# Side-chain changes in a minibinder against a DUF982 domain-containing protein

The starting design is a 94-residue minibinder that lays a β-sheet across the helices of its target, a DUF982 domain-containing protein.

Target sequence: MTQQLWNKPITVETRKPGQRLTIANTETATYYLLRNWPAKSHGIAFKNAKRTLISAHQGHVEALVARAAFLAALEESGIQIFEA

Starting binder sequence: SIHLVAYVRTKLGFFVLVFRDDKGEVDVIIVPEKDDPKDADAVPAVIDVNKSPSAKMVVDGKEVIGTAKREGNRLIVTVSYDGRSETMTFTLPQ

Predicted structure:
Amino acid sequence: MTQQLWNKPITVETRKPGQRLTIANTETATYYLLRNWPAKSHGIAFKNAKRTLISAHQGHVEALVARAAFLAALEESGIQIFEA
Amino acid sequence: SIHLVAYVRTKLGFFVLVFRDDKGEVDVIIVPEKDDPKDADAVPAVIDVNKSPSAKMVVDGKEVIGTAKREGNRLIVTVSYDGRSETMTFTLPQ
Repeated sequence: MTQQLWNKPITVETRKPGQRLTIANTETATYYLLRNWPAKSHGIAFKNAKRTLISAHQGHVEALVARAAFLAALEESGIQIFEA
Repeated sequence: SIHLVAYVRTKLGFFVLVFRDDKGEVDVIIVPEKDDPKDADAVPAVIDVNKSPSAKMVVDGKEVIGTAKREGNRLIVTVSYDGRSETMTFTLPQ
């Protein structure tokens, strides 16, 4: 599996209150999405992000495209994003 | 850091993803291919291989059970759902 770095990392709140995680690559984004996503927030953008992140690990999608899909899922779900 | 070291699509309708951190700790995450808003409590099953050998979730009202066992550099994962099971073996990188 190839790590795909993001030039603009995204900082999010984890499941532990007050704890933040800075996400700078596709692998970390996938792990976060699968471990930390509220079940009630599995909409279209979540499904697209899951598929797109997996495709990026296969080398079929560029890192920037995977990042955009992940951001859309964060916006859909209302997960708090913090300024870097 | 965290790395996705293995990935497979099961015949049962689930992805199995194997993550490893820099300390060598392994998580197995079992995720349904189908995401239905009616299953709002469907949290992916997460197995922390060194602490808890199994995890479960519910999909379509039926229990999904995942187990994982590490034998050296091999990881043996079984997923059971709706009276069926699938076993897969991963070779973990050093």

Binder residues I2, F19 and I29 gather around target Y31, while I29, V31 and P44 cover target L34. Binder L4 rests against target M1, E27 and H57, and binder F15 against target I54. Two binder aspartates, D27 and D35, form salt bridges with target R35 and K50, respectively. All structures and effects on binding described here are computed predictions, not laboratory measurements.

## I2M

Replacing I2 on the binder's first strand with methionine leaves predicted affinity about the same. M2 keeps the contact with target Y31 but loses T28, while binder V43 picks up target A39. The position seems to tolerate a more flexible hydrophobic side chain. The starting design remains the current lead.

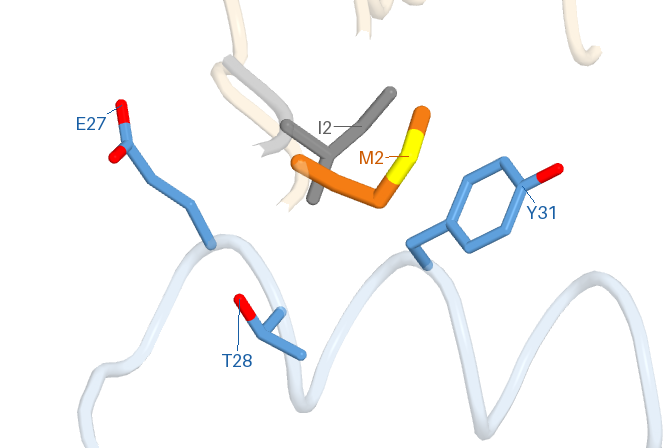
I2M beside target E27, T28 and Y31, with the old side chain in gray, the new one in orange and target residues in blue. Throughout, dashed lines are the polar contacts of just the one model drawn; the description keeps to bonds found in a majority of the models.

## I2P and F15L

With I2P and F15L together, predicted affinity is lower, and neither is kept. P2 touches target Y31 but not T28, and L15 on the second strand still meets target I54. Methionine lost T28 without penalty, so likelier causes are proline's poor fit in a strand or leucine's smaller surface.

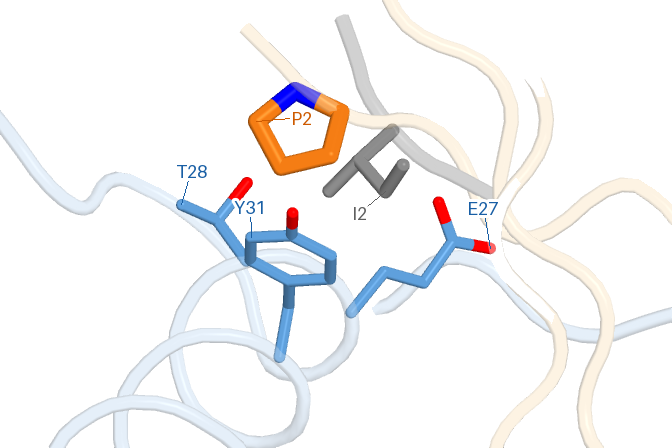
I2P with target E27, T28 and Y31.

## K11S and A40P

Two loop changes, K11S and A40P, make no appreciable difference to the modelled interface. Binder position 11 has no consistent target contact with either side chain. A40 only grazes target A39, whereas P40 makes a backbone hydrogen bond to target H42, with no net benefit. The current lead stands.

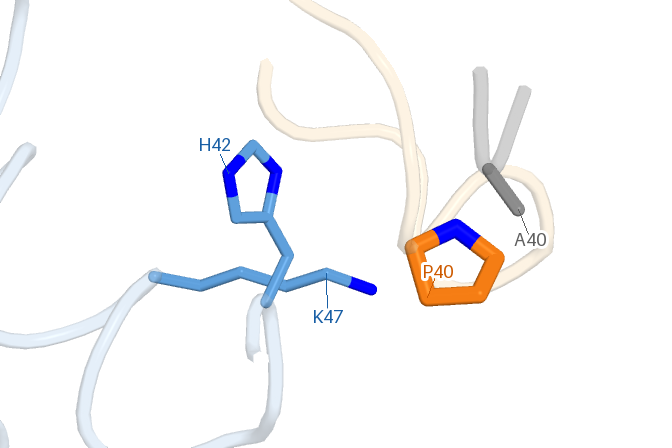
A40P near target H42 and K47, with the old binder laid onto the new pose.

## L17H and D35N

Predicted affinity is far lower for L17H with D35N, and the pair is dropped. In the current lead, L17 brushes target T30 and L34, while D35 lies against target K47 and pairs with K50. The variant cannot be placed reliably, so its contacts are unknown. A polar histidine in the hydrophobic face could be responsible, as could the lost negative charge.

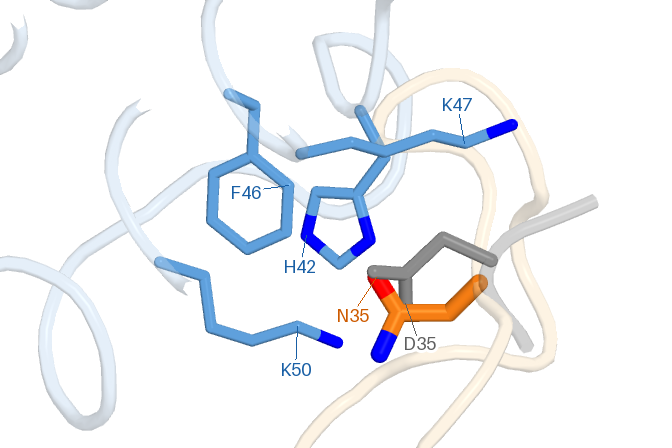
D35N laid onto the earlier design's pose, with target H42, F46, K47 and K50.

## V31T and A40D

The modelled interface improves with V31T and A40D. On the binder's third strand, V31 packed against target L34 and K50; threonine, similar in shape but carrying a hydroxyl, hydrogen-bonds to K50. In the following loop, D40 forms a salt bridge with that same lysine, and binder V43 gains contact with target A39. Polar partners for K50 may explain the gain, though neither change is tested alone. This design becomes the current lead.

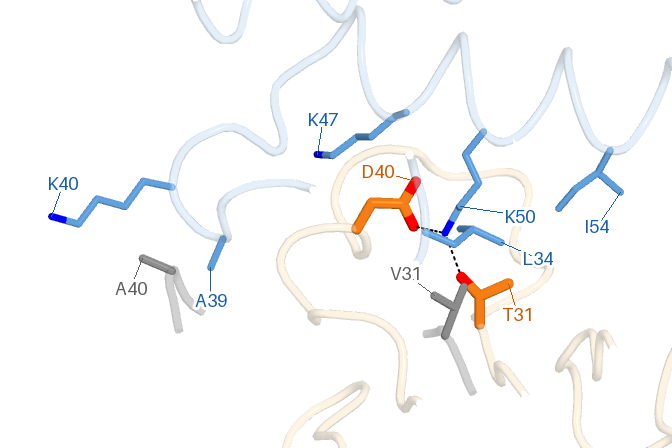
V31T and A40D among target L34, A39, K40, K47, K50 and I54.

## D40P

Predicted affinity holds steady when binder D40 becomes proline. The salt bridge to target K50 disappears, and P40 finds no lasting contact in its place. That bridge therefore looks dispensable, which hints that T31 mattered more in the previous design. The current lead keeps D40.

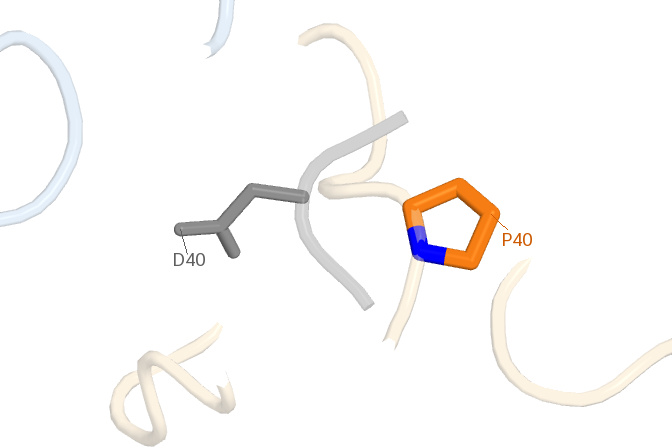
D40P, with the old binder superimposed on the new pose.

## P37W

The loop change P37W leaves the modelled interface about as good as before. P37 makes a backbone hydrogen bond to target K47, which W37 only skims, while binder D35 gains a salt bridge with target R51. The large ring appears to find little to pack against, and it is not adopted.

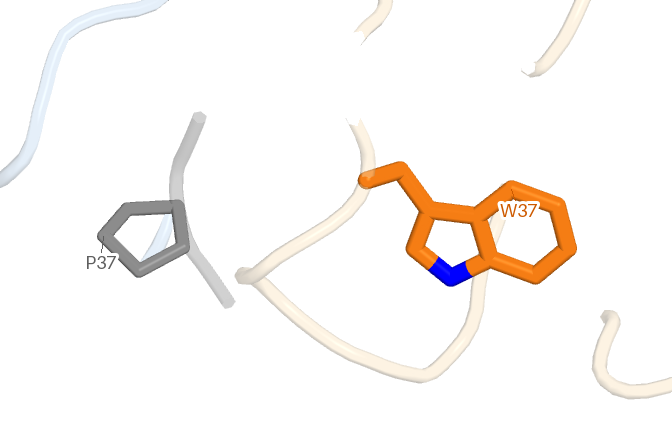
P37W, with the old binder laid onto the new pose.

## F19V

F19V, on the binder's second strand, makes predicted affinity far lower. The phenyl ring spans target T30 and Y31, but valine reaches only Y31. Elsewhere, binder D48 loses a salt bridge with target R35, and new contacts from binder Y7 to target H57 and binder D40 to target K47 do not compensate. The ring probably fills space that a short side chain leaves empty. F19 stays.

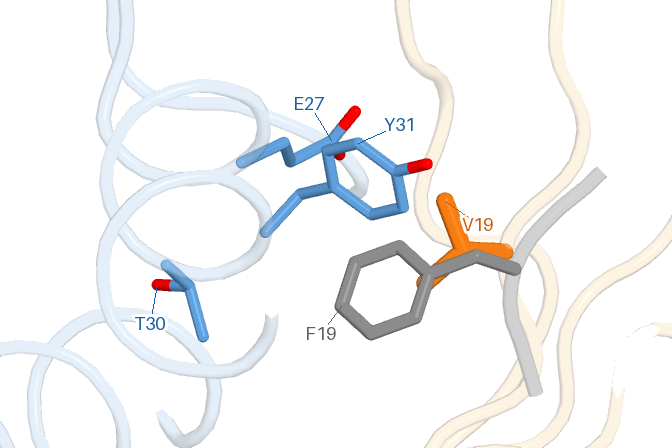
F19V facing target E27, T30 and Y31.

## Y7L

Predicted affinity is higher with Y7L on the binder's first strand. The tyrosine leaned on target Q58; leucine keeps that contact and adds target I54. A compact aliphatic side chain seems to fit this hydrophobic spot on the helix better than a long ring with a polar tip. L7 joins T31 and D40 in the current lead.

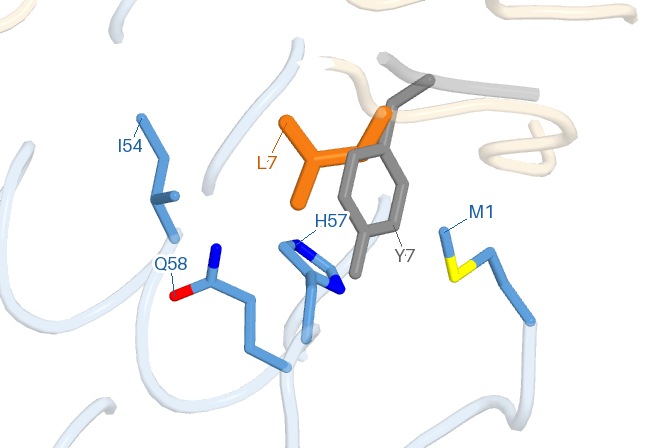
Y7L with target M1, I54, H57 and Q58.

## L4F and D40V

When L4F is combined with D40V, the modelled interface deteriorates. On the first strand, F4 retains leucine's contacts with target E27 and H57, including the backbone hydrogen bond to E27, but loses M1. Binder D40, which in the current lead only grazes target H42 and K47, gives way to a valine that touches H42 and bonds to it backbone to backbone. The cost could lie in the bulkier ring or the missing charge. Neither change is kept.

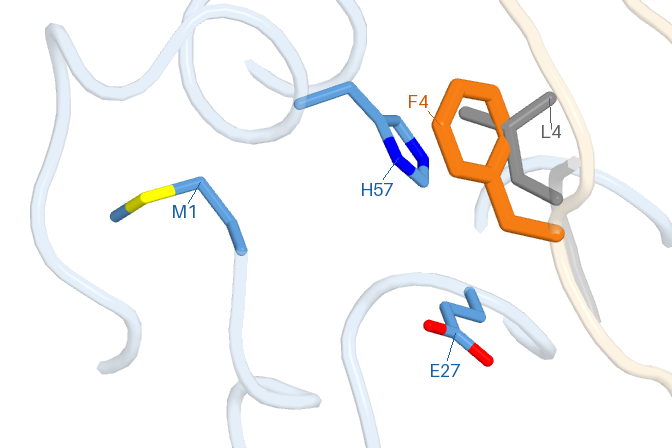
L4F beside target M1, E27 and H57.

## L4F and D35F

Pairing L4F with D35F gives lower predicted affinity. F4 again loses target M1. In the loop, F35 lies along target K47, K50 and R51 but cannot form aspartate's salt bridge with K50, and binder D36 loses its backbone hydrogen bond to target K47. L4F now features in two weaker designs, although its partner could be responsible each time. The current lead is unchanged.

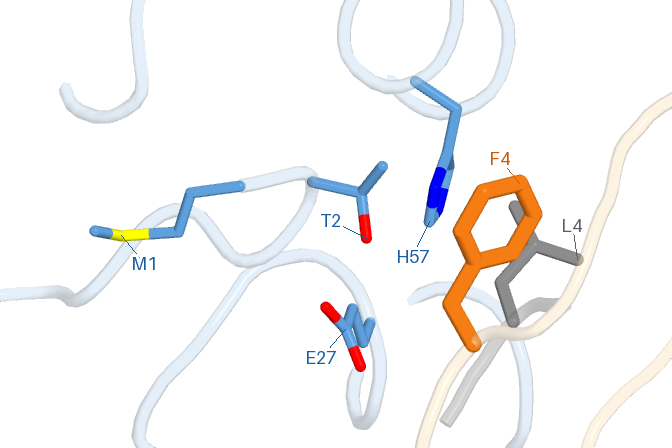
L4F with target M1, T2, E27 and H57.

## R20M and A42M

With R20M and A42M, the modelled interface improves. Binder position 20, on the second strand, has no stable target contact before or after. In the loop, A42 scarcely reached target H42, whereas M42 makes a backbone hydrogen bond to it. Binder D40 also bonds to the H42 backbone and forms a salt bridge with target K47, and binder D39 adds a backbone hydrogen bond to K47. Binder T31 gives up a contact with target L34.

The loop appears to seat more closely, though the contacts do not show how either methionine side chain brings this about. Both are carried into the current lead.

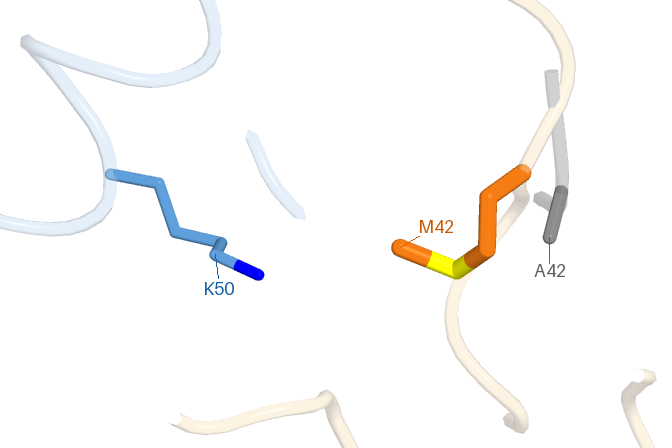
A42M, shown with target K50.

## F15Y and I29Y

Introducing two tyrosines, F15Y and I29Y, makes predicted affinity much lower. Y15 still meets target I54. On the third strand, Y29 keeps target Y31 and L34 and adds packing and a hydrogen bond to R35, while binder F19 gains L34. However, binder D27 stops packing against target Y31, and binder D40 loses its hold on target H42. Extra bulk may displace neighbouring contacts, or a hydroxyl may be costly to bury. Both changes are discarded.

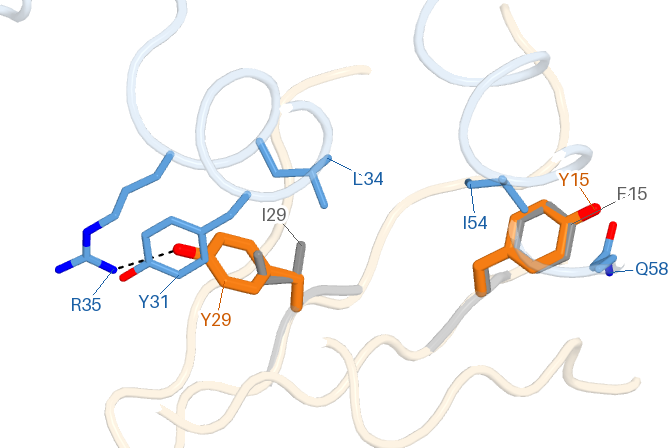
I29Y and F15Y with target Y31, L34, R35, I54 and Q58.

## I29R and D36N

The modelled interface deteriorates sharply with I29R and D36N. R29 still covers target Y31 and L34 and hydrogen-bonds to Y31, but it brings a positive charge up against target R35. In the binder loop, positions 36 and 39 lose their backbone hydrogen bonds to target K47. Both changes make the binder less negative opposite a basic surface, a plausible reason for the decline. The current lead stands.

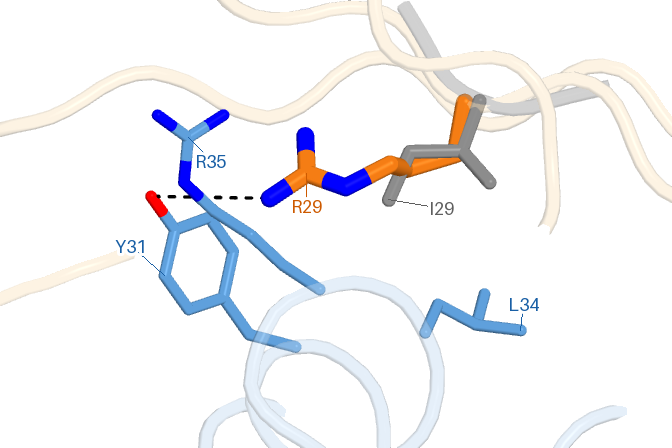
I29R next to target Y31, L34 and R35.

## L7R and V43M

For L7R with V43M, predicted affinity is far lower. R7 abandons leucine's packing against target M1, I54 and Q58 for a salt bridge with target E27 and a hydrogen bond to the H57 backbone. M43 reaches target H42 and F46, where valine had no steady partner. The whole binder shifts: I2 trades target T28 for L21, and L4 loses target H57 and its bond to E27. The new contacts seem to come at the expense of the sheet's original fit, and neither change is kept.

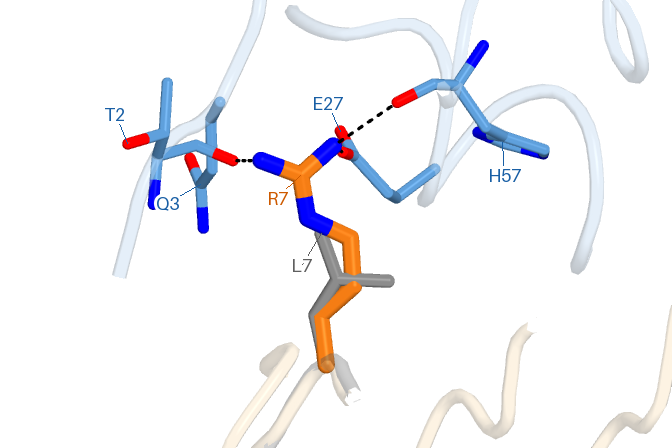
L7R with target T2, Q3, E27 and H57, the old binder laid onto the new pose.

## I29L and P37W

I29L together with P37W lowers predicted affinity. L29 holds target L34 but lets go of Y31. W37 loses the backbone hydrogen bond to target K47, as does binder D39. Since P37W alone was neutral in an earlier background, suspicion falls on I29L, and isoleucine's β-branched shape may suit this strand better. The loop has gained contacts since then, however, so tryptophan could also contribute. The current lead keeps I29 and P37.

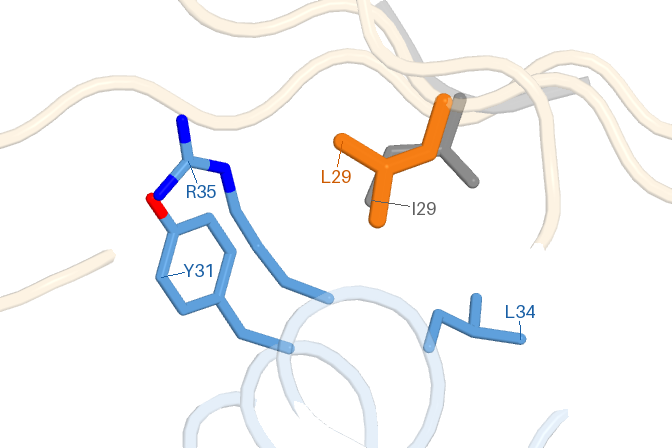
I29L against target Y31, L34 and R35.

## F19N and P32Y

Under F19N and P32Y, the modelled interface deteriorates severely. Like valine before it, N19 touches target Y31 but not T30. Y32 preserves proline's backbone hydrogen bond to target K50. Despite a few gains elsewhere, binder D35 loses target K47 and K50, and binder L4 loses its bond to target E27. The result fits a need for a large hydrophobic residue at position 19, though P32Y may share the blame. The pair is dropped.

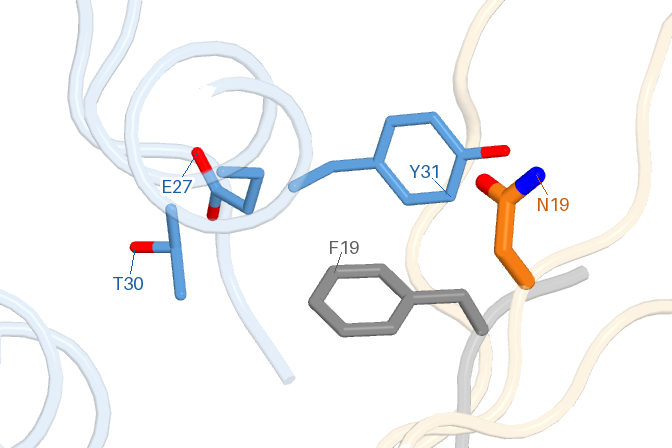
F19N facing target E27, T30 and Y31.

## L4Y and D27E

Predicted affinity is lower with L4Y and D27E. Y4 retains none of leucine's contacts with target M1, E27 and H57, and binder I2 slips off target T28. The binder's new glutamate, on the third strand, reproduces aspartate's packing and hydrogen bond with target Y31 and its salt bridge with R35. This makes L4Y the likelier cause, but neither change goes forward.

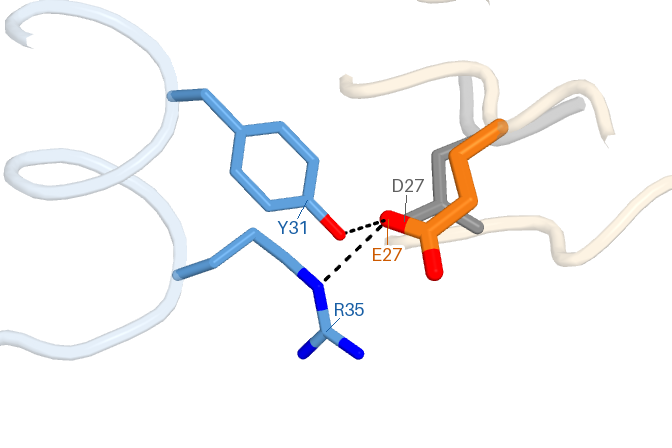
Binder D27E with target Y31 and R35.

## D35F

On its own, D35F makes the modelled interface deteriorate. The ring spreads over target K47, K50 and R51, but the salt bridge to K50 is gone. Binder D39 also loses its backbone bond to target K47, and binder D40 detaches from target H42. An acidic side chain apparently suits this basic patch better and may help position the rest of the loop. D35 is retained.

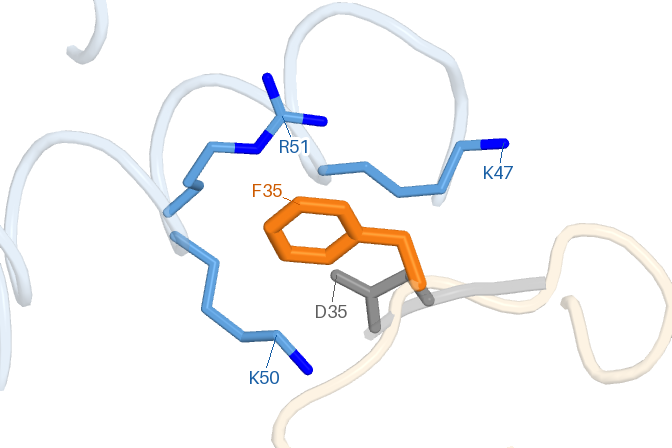
D35F among target K47, K50 and R51.

## The final design and what the target wants

The best design overall carries Y7L, R20M, V31T, A40D and A42M, and its predicted affinity is far higher than that of the start, with a confidently modelled interface.

Final binder sequence: SIHLVALVRTKLGFFVLVFMDDKGEVDVIITPEKDDPKDDDMVPAVIDVNKSPSAKMVVDGKEVIGTAKREGNRLIVTVSYDGRSETMTFTLPQ

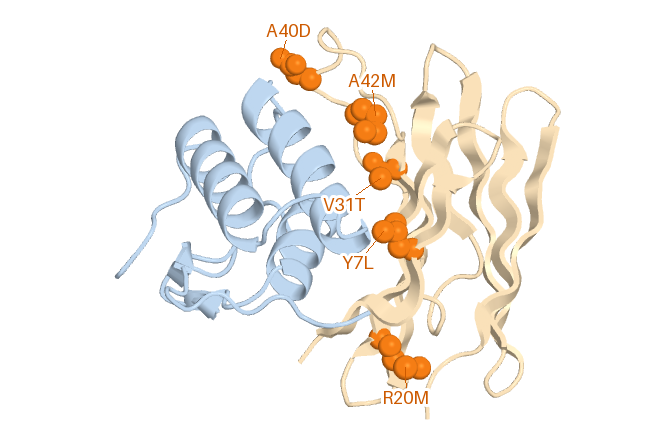
The whole final complex, with the target in pale blue, the binder in pale orange and side chains that differ from the start as orange spheres.

The predictions favor a closely fitted hydrophobic sheet over target T30, Y31, L34 and I54. The clearest evidence is for phenylalanine at binder position 19 and for leucine over tyrosine at position 7, each tested alone. Paired changes also suggest keeping binder L4, F15, L17 and I29.

Around that face, the predictions favor acidic and polar partners for the target's basic residues: binder D27 for target R35, and binder D35 and T31 for target K50. The binder loop from 36 to 42 holds target K47 and H42 largely through backbone hydrogen bonds, so its shape may matter more than any one side chain.

The models argue against shrinking binder F19 or removing the charge of D35. Less directly, they disfavor aromatic rings at binder position 4, arginine at 7, and leucine, tyrosine or arginine at 29. Added contacts do not reliably raise predicted affinity, particularly when the sheet or loop loses its existing fit in making them.